# Designing a minibinder for a peroxiredoxin

The target is a thioredoxin-dependent peroxiredoxin from Nitrososphaerota.

Target sequence: MEAKKDIHGENEIAKIGDTAHDFEFQDHQGKTFHLSDLIGKKRIVVYFYPKDFTPGCTIEAEEFSRDYNLFRNDNIEIIGISPDTNESHVKFREKMKIPYMLASDTRNEIAKKYGVYGLKKFMGKEYYGVNRSTFLIDTNGKISKIYEKVKPKGHSEEVLEYFKSINK

Starting binder sequence: SEEAFEKFMERVRRVIKENPELQKVLGEPETYEYLERVLRQLWEADGGKFYGKMSPEQLKKMAREFIKVLAQ

Computed backbone of the complex, before any changes:
């Protein structure tokens, strides 16, 4: 099914209740998985960020990494997605000591399917890039919660509080 | 042209190097690569008309504004 387009020809953001778009990712030992391999087994946090090593992305990764044991103990997996190569992700994972999964989206195909690749502004001018966003996926593979235009600081705690609120 | 964009980026790099507060953040290679990627899109949108005319002081202001983008 093709995603709906906005007035600029870009995909609209995925909606609550949609089946999550499948994609490939690697664990920190380099083994390849698909999102669909986790469906039925775990709840999943999928978050999109623009670029390894940059200040905002570093903060977001630090906070998710700090909190990861709480997610894991609740049977929740975290997958971070960026347009960086797998090689860059290896270095980023090592530097930040990231315990969760990263997916390489070098052509922004995953971000486009989720509708989070689009227009951003810089000094009144527009450019295209990844809009920082987070999707929570239930055990049926459906999107159950969406965070748009995420601010990195405090976001991991925000997600944990949501999971607590719904009494898993 | 590509040559014109490369000369523009050399001017940007010089402003960053000459200003310690910019170098601290934008001197990191991956962060600089992201700046270059965004600026390339903006340059290509108007053939460098807007950015090609920026003075050193305007480039410094631009770089400071980009540091704010990095927090998004």
């Amino acid at each position: 099914m093709e995603a709906k387009k906005d007035i600029h020809g870009e995909n609209e953001i995925a909606k609550i209740g949609d089946t999550a778009h499948d994609f490939e990712f690697q664990d920190h030992q380099g083994k390849t998985f698909h999102l669909s391999d986790l469906i039925g087994k775990k709840r999943i946090v999928v978050y999109f960020y623009p670029k390894d090593f940059t200040p905002g992305c570093t903060i977001e990764a630090e906070e998710f990494s700090r909190d990861y044991n709480l997610f894991r103990n609740d049977n929740i997996e975290i997958i971070g997605i960026s347009p960086d190569t797998n090689e860059s992700h290896v270095k980023f994972r090592e530097k930040m000591k990231i315990p969760y999964m990263l997916a390489s989206d070098t052509r922004n195909e995953i971000a486009k399917k989720y509708g989070v690749y689009g227009l951003k502004k810089f000094m009144g001018k527009e450019y295209y890039g990844v809009n920082r966003s987070t999707f929570l996926i239930d055990t049926n593979g459906k999107i159950s919660k969406i965070y748009e235009k995420v601010k990195p600081k405090g976001h991991s705690e925000e997600v944990l509080e949501y999971f607590k609120s719904i009494n898993k | 042209s590509e040559e014109a964009f490369e000369k523009f980026m050399e001017r940007v790099r010089r402003v960053i190097k000459e200003n310690p507060e910019l170098q601290k953040v934008l001197g990191e290679p991956e962060t600089y690569e992201y700046l270059e990627r965004v600026l390339r899109q903006l340059w290509e949108a108007d053939g460098g008309k807007f950015y090609g005319k920026m003075s050193p002081e305007q480039l410094k202001k631009m770089a400071r504004e980009f540091i704010k983008v990095l927090a998004q």

None of these binders has been made or assayed, so every structure and every effect on binding is a computed prediction.

## 1. F66R

The mutation F66R, in binder helix 5, is expected to reduce affinity and is dropped. Phe66 rests against the target's Phe122. Arginine keeps that contact and adds a hydrogen bond to target Tyr127, while binder Glu65 loses touch with target Met123. The new bond probably does not repay the cost of putting a charge in hydrophobic surroundings.

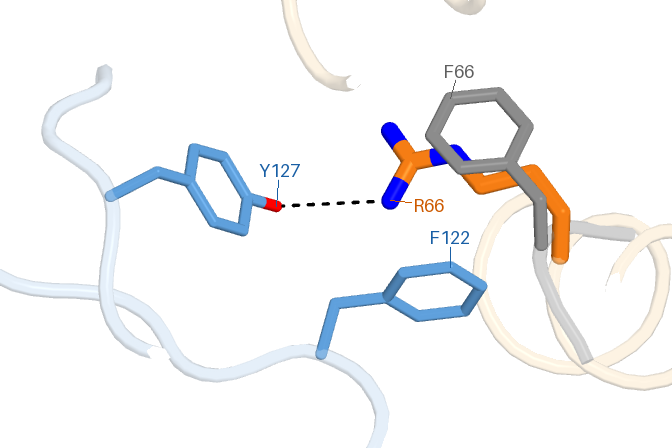
F66R beside target Phe122 and Tyr127, with the old side chain in gray, the new one in orange and target residues in blue. In every panel, a dashed line is a polar contact in that particular model; the text counts only contacts that most of the models share.

## 2. E28D and L39S

Pairing E28D, in a loop, with L39S, in helix 3, comes out behind in the prediction, so the starting design stays. Either acid at position 28 only grazes target Phe53. Leu39 lightly touches target Phe122, whereas serine has no lasting target contact. Although binder Thr31 gains contact with target Thr54, losing the leucine may weaken the binder's own packing.

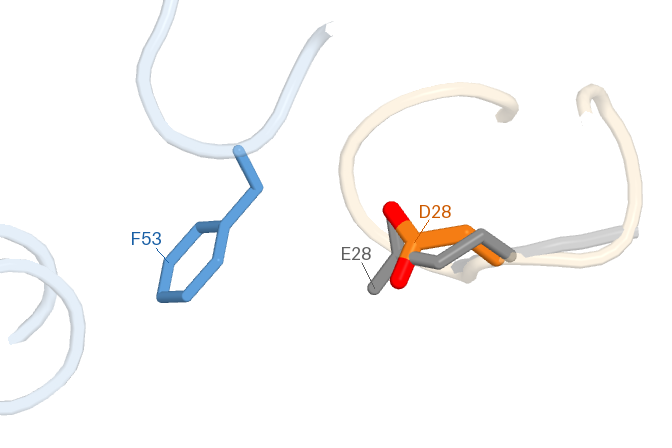
E28D near target Phe53.

## 3. F50Y

With F50Y, in helix 4, predicted binding is improved, and this becomes the best design so far. Both rings lie against target Lys125, so the contacts do not explain the gain. Tyrosine preserves a flat surface for the lysine's hydrocarbon stem, and its hydroxyl may suit the polar surroundings of the charged tip.

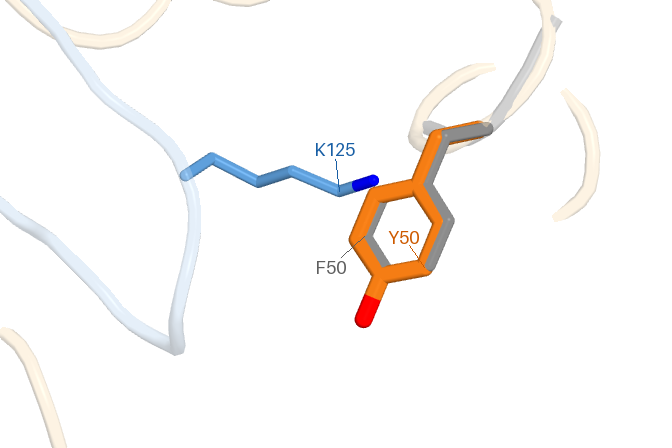
F50Y beside target Lys125.

## 4. E33W and L70W

The design with E33W in helix 3 and L70W in helix 5 is predicted to bind far worse and is set aside. Binder Glu33 forms a salt bridge with target Lys51, while binder Leu70 sits against target Thr54 and Pro55 and shares a backbone hydrogen bond with target Gly56. The mutant cannot be placed reliably on the target, so its contacts are unknown. Lost charge pairing and excess bulk are both plausible causes.

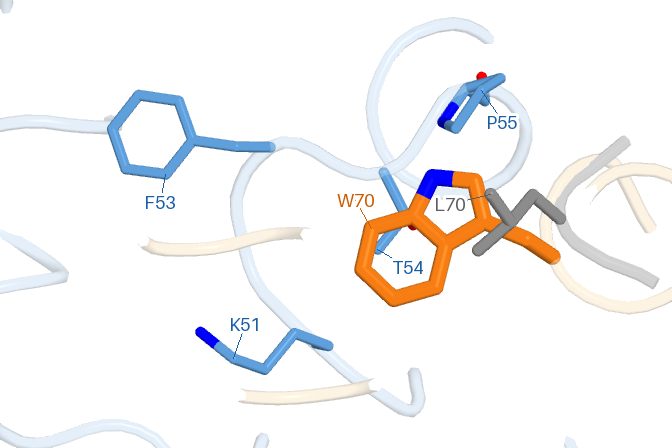
L70W with target Lys51, Phe53, Thr54 and Pro55.

## 5. L42A and Q72F

Together, L42A in helix 3 and Q72F at the C-terminus are expected to reduce affinity greatly, and neither is kept. Leu42 nestles among target Phe122, Lys125 and Tyr127; alanine only just reaches Lys125 and Glu126. Phe72 retains the backbone hydrogen bond to target Arg132 and adds contact with target Lys151. Gains elsewhere, including a salt bridge from binder Asp46 to target Lys125, do not rescue the design. The lost leucine packing is the likelier cause, though the pair does not isolate it.

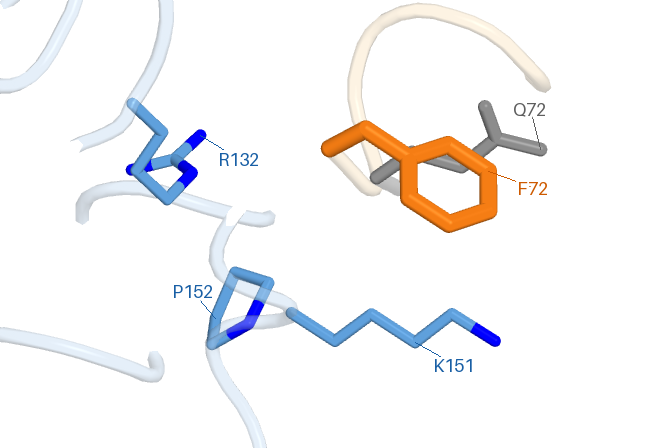
Q72F with target Arg132, Lys151 and Pro152.

## 6. Y51F and A71Q

The combination of Y51F in helix 4 and A71Q in helix 5 comes out ahead in the prediction, and both join F50Y in the best design so far. Tyr51 merely brushes target Phe122 and Lys125, but phenylalanine settles against Phe122. Position 71 stays peripheral, trading a faint contact with target Gly56 for one with Pro152. Closer packing between the aromatic rings is a reasonable explanation, although either mutation could contribute.

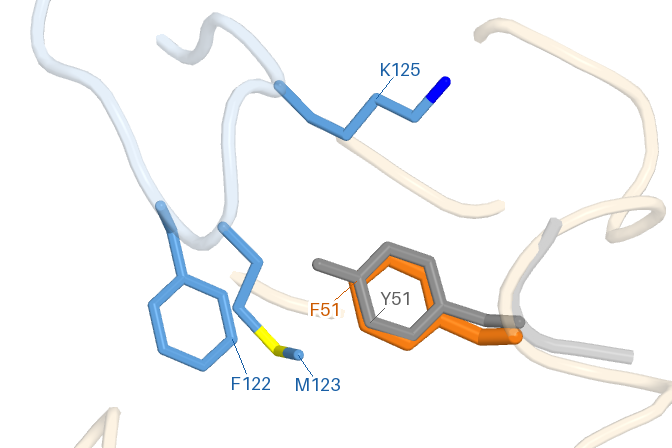
Y51F with target Phe122, Met123 and Lys125.

## 7. T31N

Predicted binding is essentially unchanged by T31N, in helix 3, and threonine stays. Both small polar side chains skim target Phe53, Thr54 and Pro55. Elsewhere, binder Val38 gains contact with target Phe122 and binder Glu30 loses its salt bridge to target Lys51, changes that may offset each other.

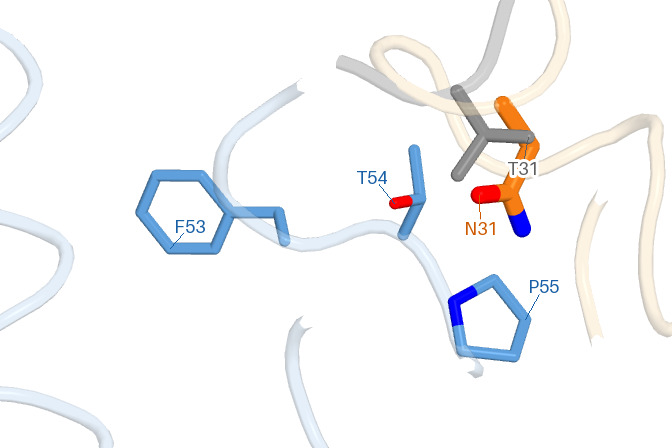
T31N beside target Phe53, Thr54 and Pro55.

## 8. E6Q

E6Q, in helix 1, comes out about level in the prediction and is not adopted. Neither side chain stays in contact with the target, which probably explains why this charge matters little. The model also loses the bridge from binder Glu30 to target Lys51 and the contact of binder Tyr34 with target Thr54, with no evident penalty.

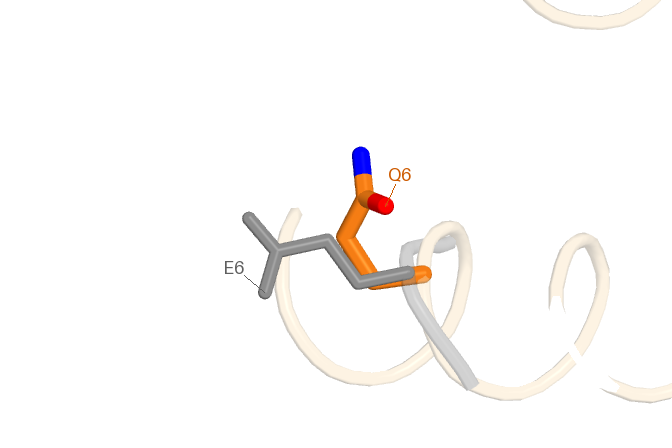
E6Q, with no target residue near enough to be drawn.

## 9. F51I and F66N

With F51I in helix 4 and F66N in helix 5, predicted binding is sharply reduced, so both phenylalanines remain. Each ring originally presses on target Phe122. Ile51 leaves it and only grazes target Met123, while Asn66 contacts both residues and hydrogen-bonds to the Met123 backbone. Binder Leu35 and Val38 gain contact with Phe122 as binder Met62 loses it. As in design 1, new hydrogen bonding seems a poor substitute for aromatic packing here.

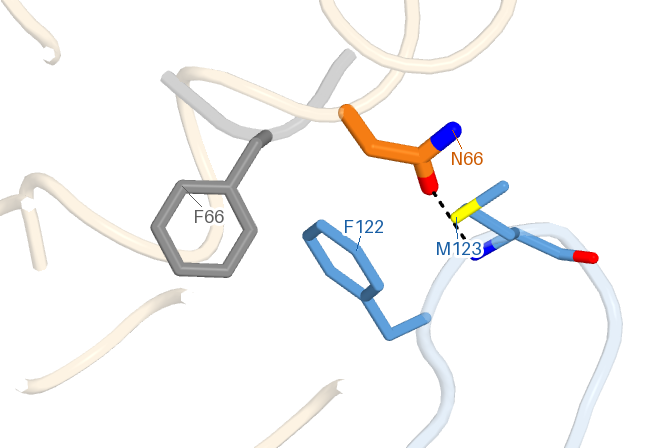
F66N with target Phe122 and Met123.

## 10. L42F

L42F, in helix 3, is predicted to bind much worse and is discarded. Phenylalanine keeps the leucine's contacts with target Phe122, Lys125 and Tyr127 and adds Glu126, so the contacts alone do not account for the loss. The larger, rigid ring may fit poorly. Read alongside design 5, this suggests a site suited to leucine's size and shape.

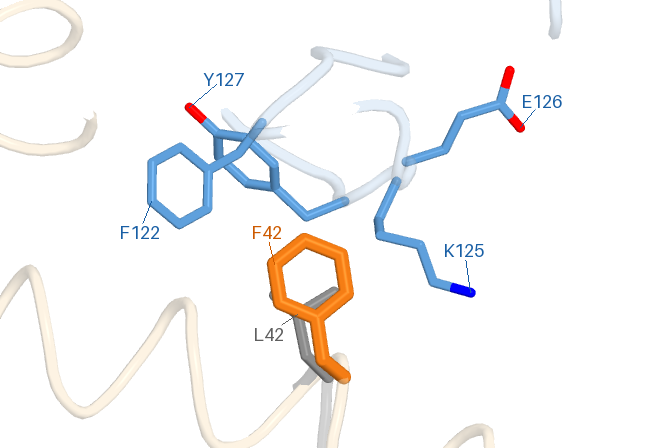
L42F among target Phe122, Lys125, Glu126 and Tyr127.

## 11. Y50R and E65D

Y50R in helix 4 with E65D in helix 5 comes out far behind in the prediction, and neither is carried forward. Where Tyr50 lies along target Lys125, arginine brings a positive charge close to another. Asp65 keeps the glutamate's contact with target Phe122, but binder Phe51 shifts from that ring to target Met123. Repulsion and disturbed packing are plausible causes, though the shorter acid may also matter.

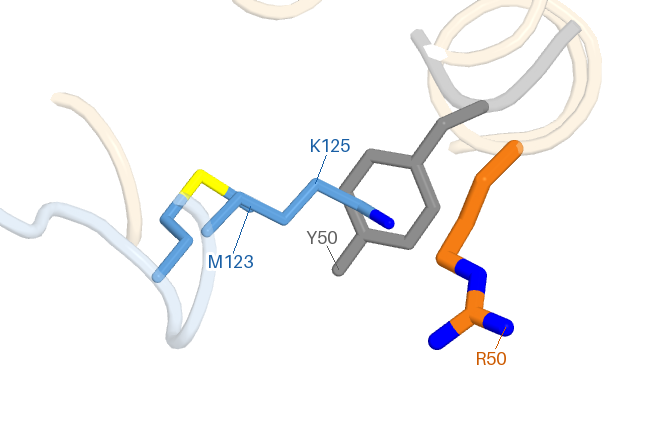
Y50R near target Met123 and Lys125.

## 12. L39D and F66Q

L39D in helix 3 and F66Q in helix 5 are together expected to reduce affinity severely and are left behind. Before mutation, Leu39 lightly touches target Phe122 and Phe66 rests against it. Afterward, the modelled complex is too uncertain to assign contacts. Putting charged and polar groups in place of these hydrophobic residues may disrupt the interface, the binder's core or both.

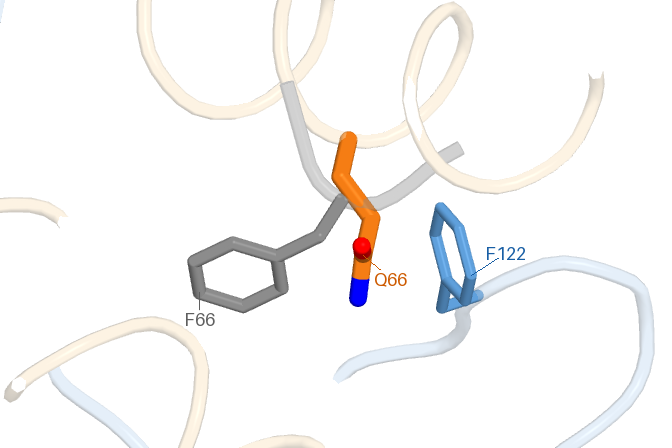
F66Q with target Phe122.

## 13. T31H and Y50W

The design carrying T31H in helix 3 and Y50W in helix 4 is predicted to bind about as well as the best design so far, which it does not replace. Unlike the loosely touching threonine, His31 hydrogen-bonds to the backbone of target Phe53 and leans on Thr54 and Pro55. Trp50 keeps contact with target Lys125 and extends to Met123. Losses elsewhere may cancel these gains, but the same losses cost little in design 8, so the contacts leave the result unexplained.

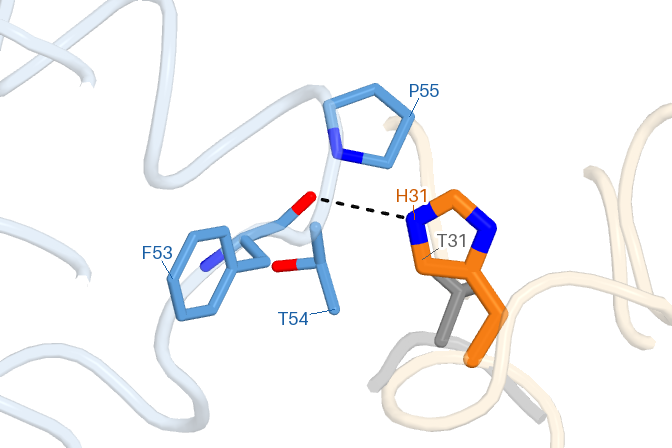
T31H beside target Phe53, Thr54 and Pro55.

## 14. G48D and M54Y

Predicted binding is reduced by the loop mutations G48D and M54Y, and both are dropped. Position 48 has no persistent target contact in either form, and position 54 only brushes target Met123. Binder Asp46 gains a salt bridge to target Lys125, while binder Tyr34 leaves target Thr54. No clear cause emerges, although the loop may need glycine's backbone freedom.

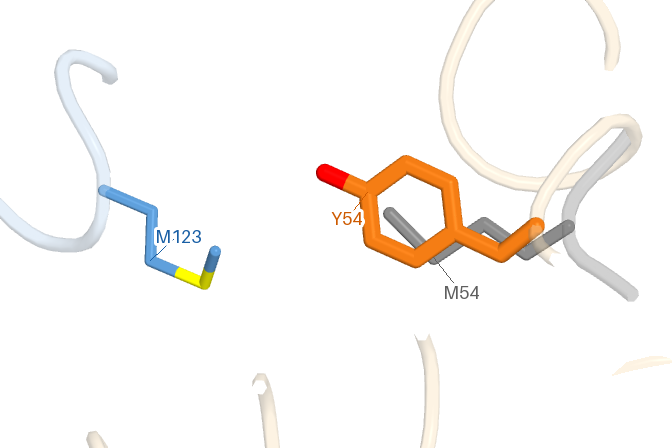
M54Y near target Met123.

## 15. L35M and E65R

L35M in helix 3 with E65R in helix 5 is expected to enhance affinity, and both enter the best design so far. Neither residue at position 35 holds a target contact. Glu65 lies against target Phe122, and the longer arginine reaches Met123 as well. Binder Glu33 and Tyr34 lose packing against target Lys51 and Thr54, respectively. Arginine's reach may explain the gain, but an internal effect of Met35 cannot be excluded.

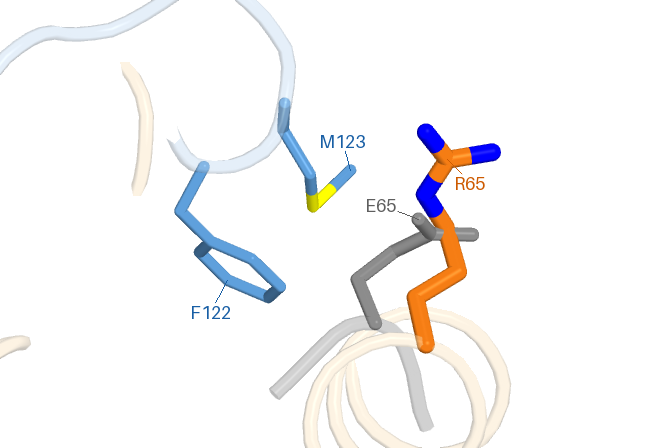
E65R with target Phe122 and Met123.

## 16. L70F

With L70F, in helix 5, the design is predicted to bind far worse, so leucine stays. The backbone hydrogen bond to target Gly56 survives, but the side-chain packing against target Thr54 and Pro55 disappears. An aromatic ring apparently cannot settle where the branched leucine does, which also fits the result with tryptophan in design 4.

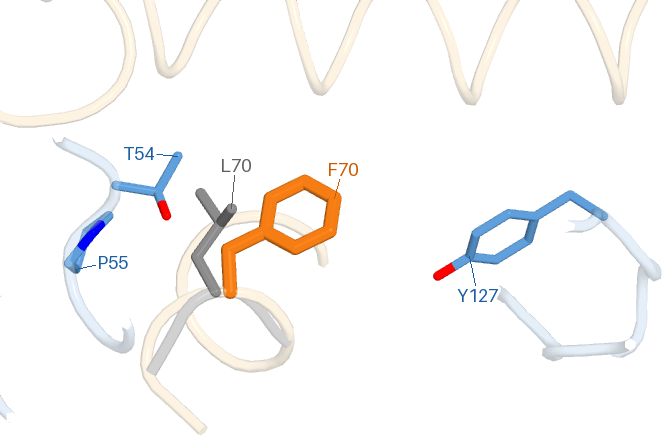
L70F with target Thr54, Pro55 and Tyr127.

## 17. F51Y

F51Y, which restores the starting residue in helix 4, comes out behind in the prediction and is not kept. Close contact with target Phe122 gives way to glancing contacts with Phe122 and Lys125. This reversal isolates position 51 and supports a role for Y51F in design 6. The hydroxyl favored at position 50 seems unwelcome here, perhaps because the partner is a nonpolar ring.

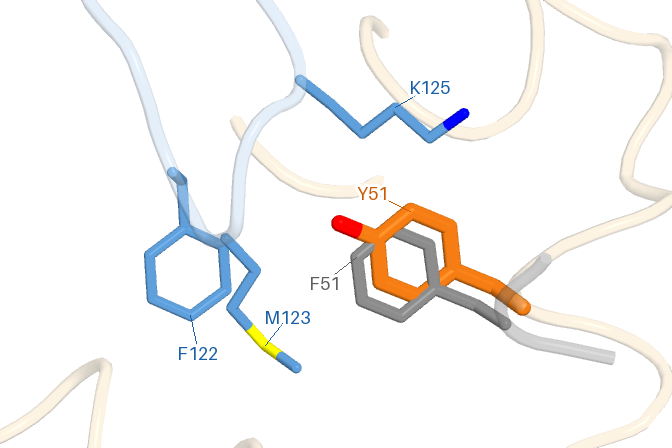
F51Y with target Phe122, Met123 and Lys125.

## The best design overall

Design 15 is the best overall. It carries L35M, F50Y, Y51F, E65R and A71Q and is predicted to bind far better than the start, with a confidently modelled interface.

Final binder sequence: SEEAFEKFMERVRRVIKENPELQKVLGEPETYEYMERVLRQLWEADGGKYFGKMSPEQLKKMARRFIKVLQQ

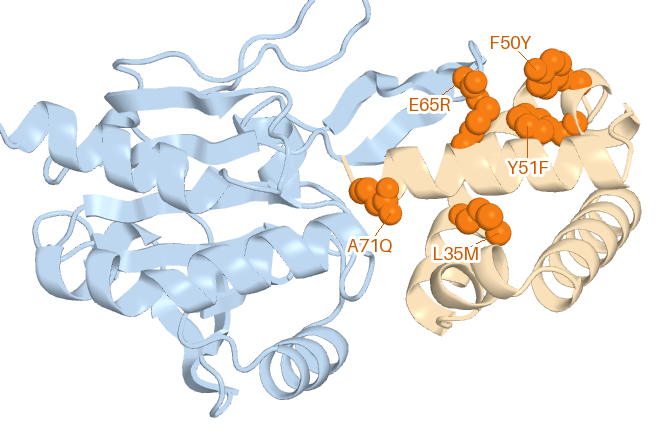
The whole final complex, with the target in pale blue, the binder in pale orange and side chains that differ from the start as orange spheres.

## What this target wants from a binder

The predictions favor a largely hydrophobic cradle around target Phe122, built from binder Leu42, Phe51, Met62, Phe66 and Val69. They prefer phenylalanine at 51 and 66 and leucine at 42. Beside these, tyrosine at 50 suits target Lys125, and the long Arg65, favored together with Met35, spans target Phe122 and Met123. Binder Val38 and Gln41 extend the surface onto target Tyr127, though neither is varied here.

At a second patch, the predictions favor leucine at binder position 70 against target Thr54 and Pro55. The modelled interface also retains hydrogen bonds from the binder backbone at 70 and 72 to target Gly56 and Arg132, and salt bridges from binder Glu30 and Glu33 to target Lys51.

The predictions argue against aromatic residues at 42 or 70, polar or charged residues at 66, and tyrosine at 51. With less certainty, because they appear only in paired mutations, alanine at 42, arginine at 50, tryptophan at 33 and polar residues at 39 are also disfavored. Across these designs, a well-fitting side chain appears to do more for predicted affinity than an added contact or hydrogen bond.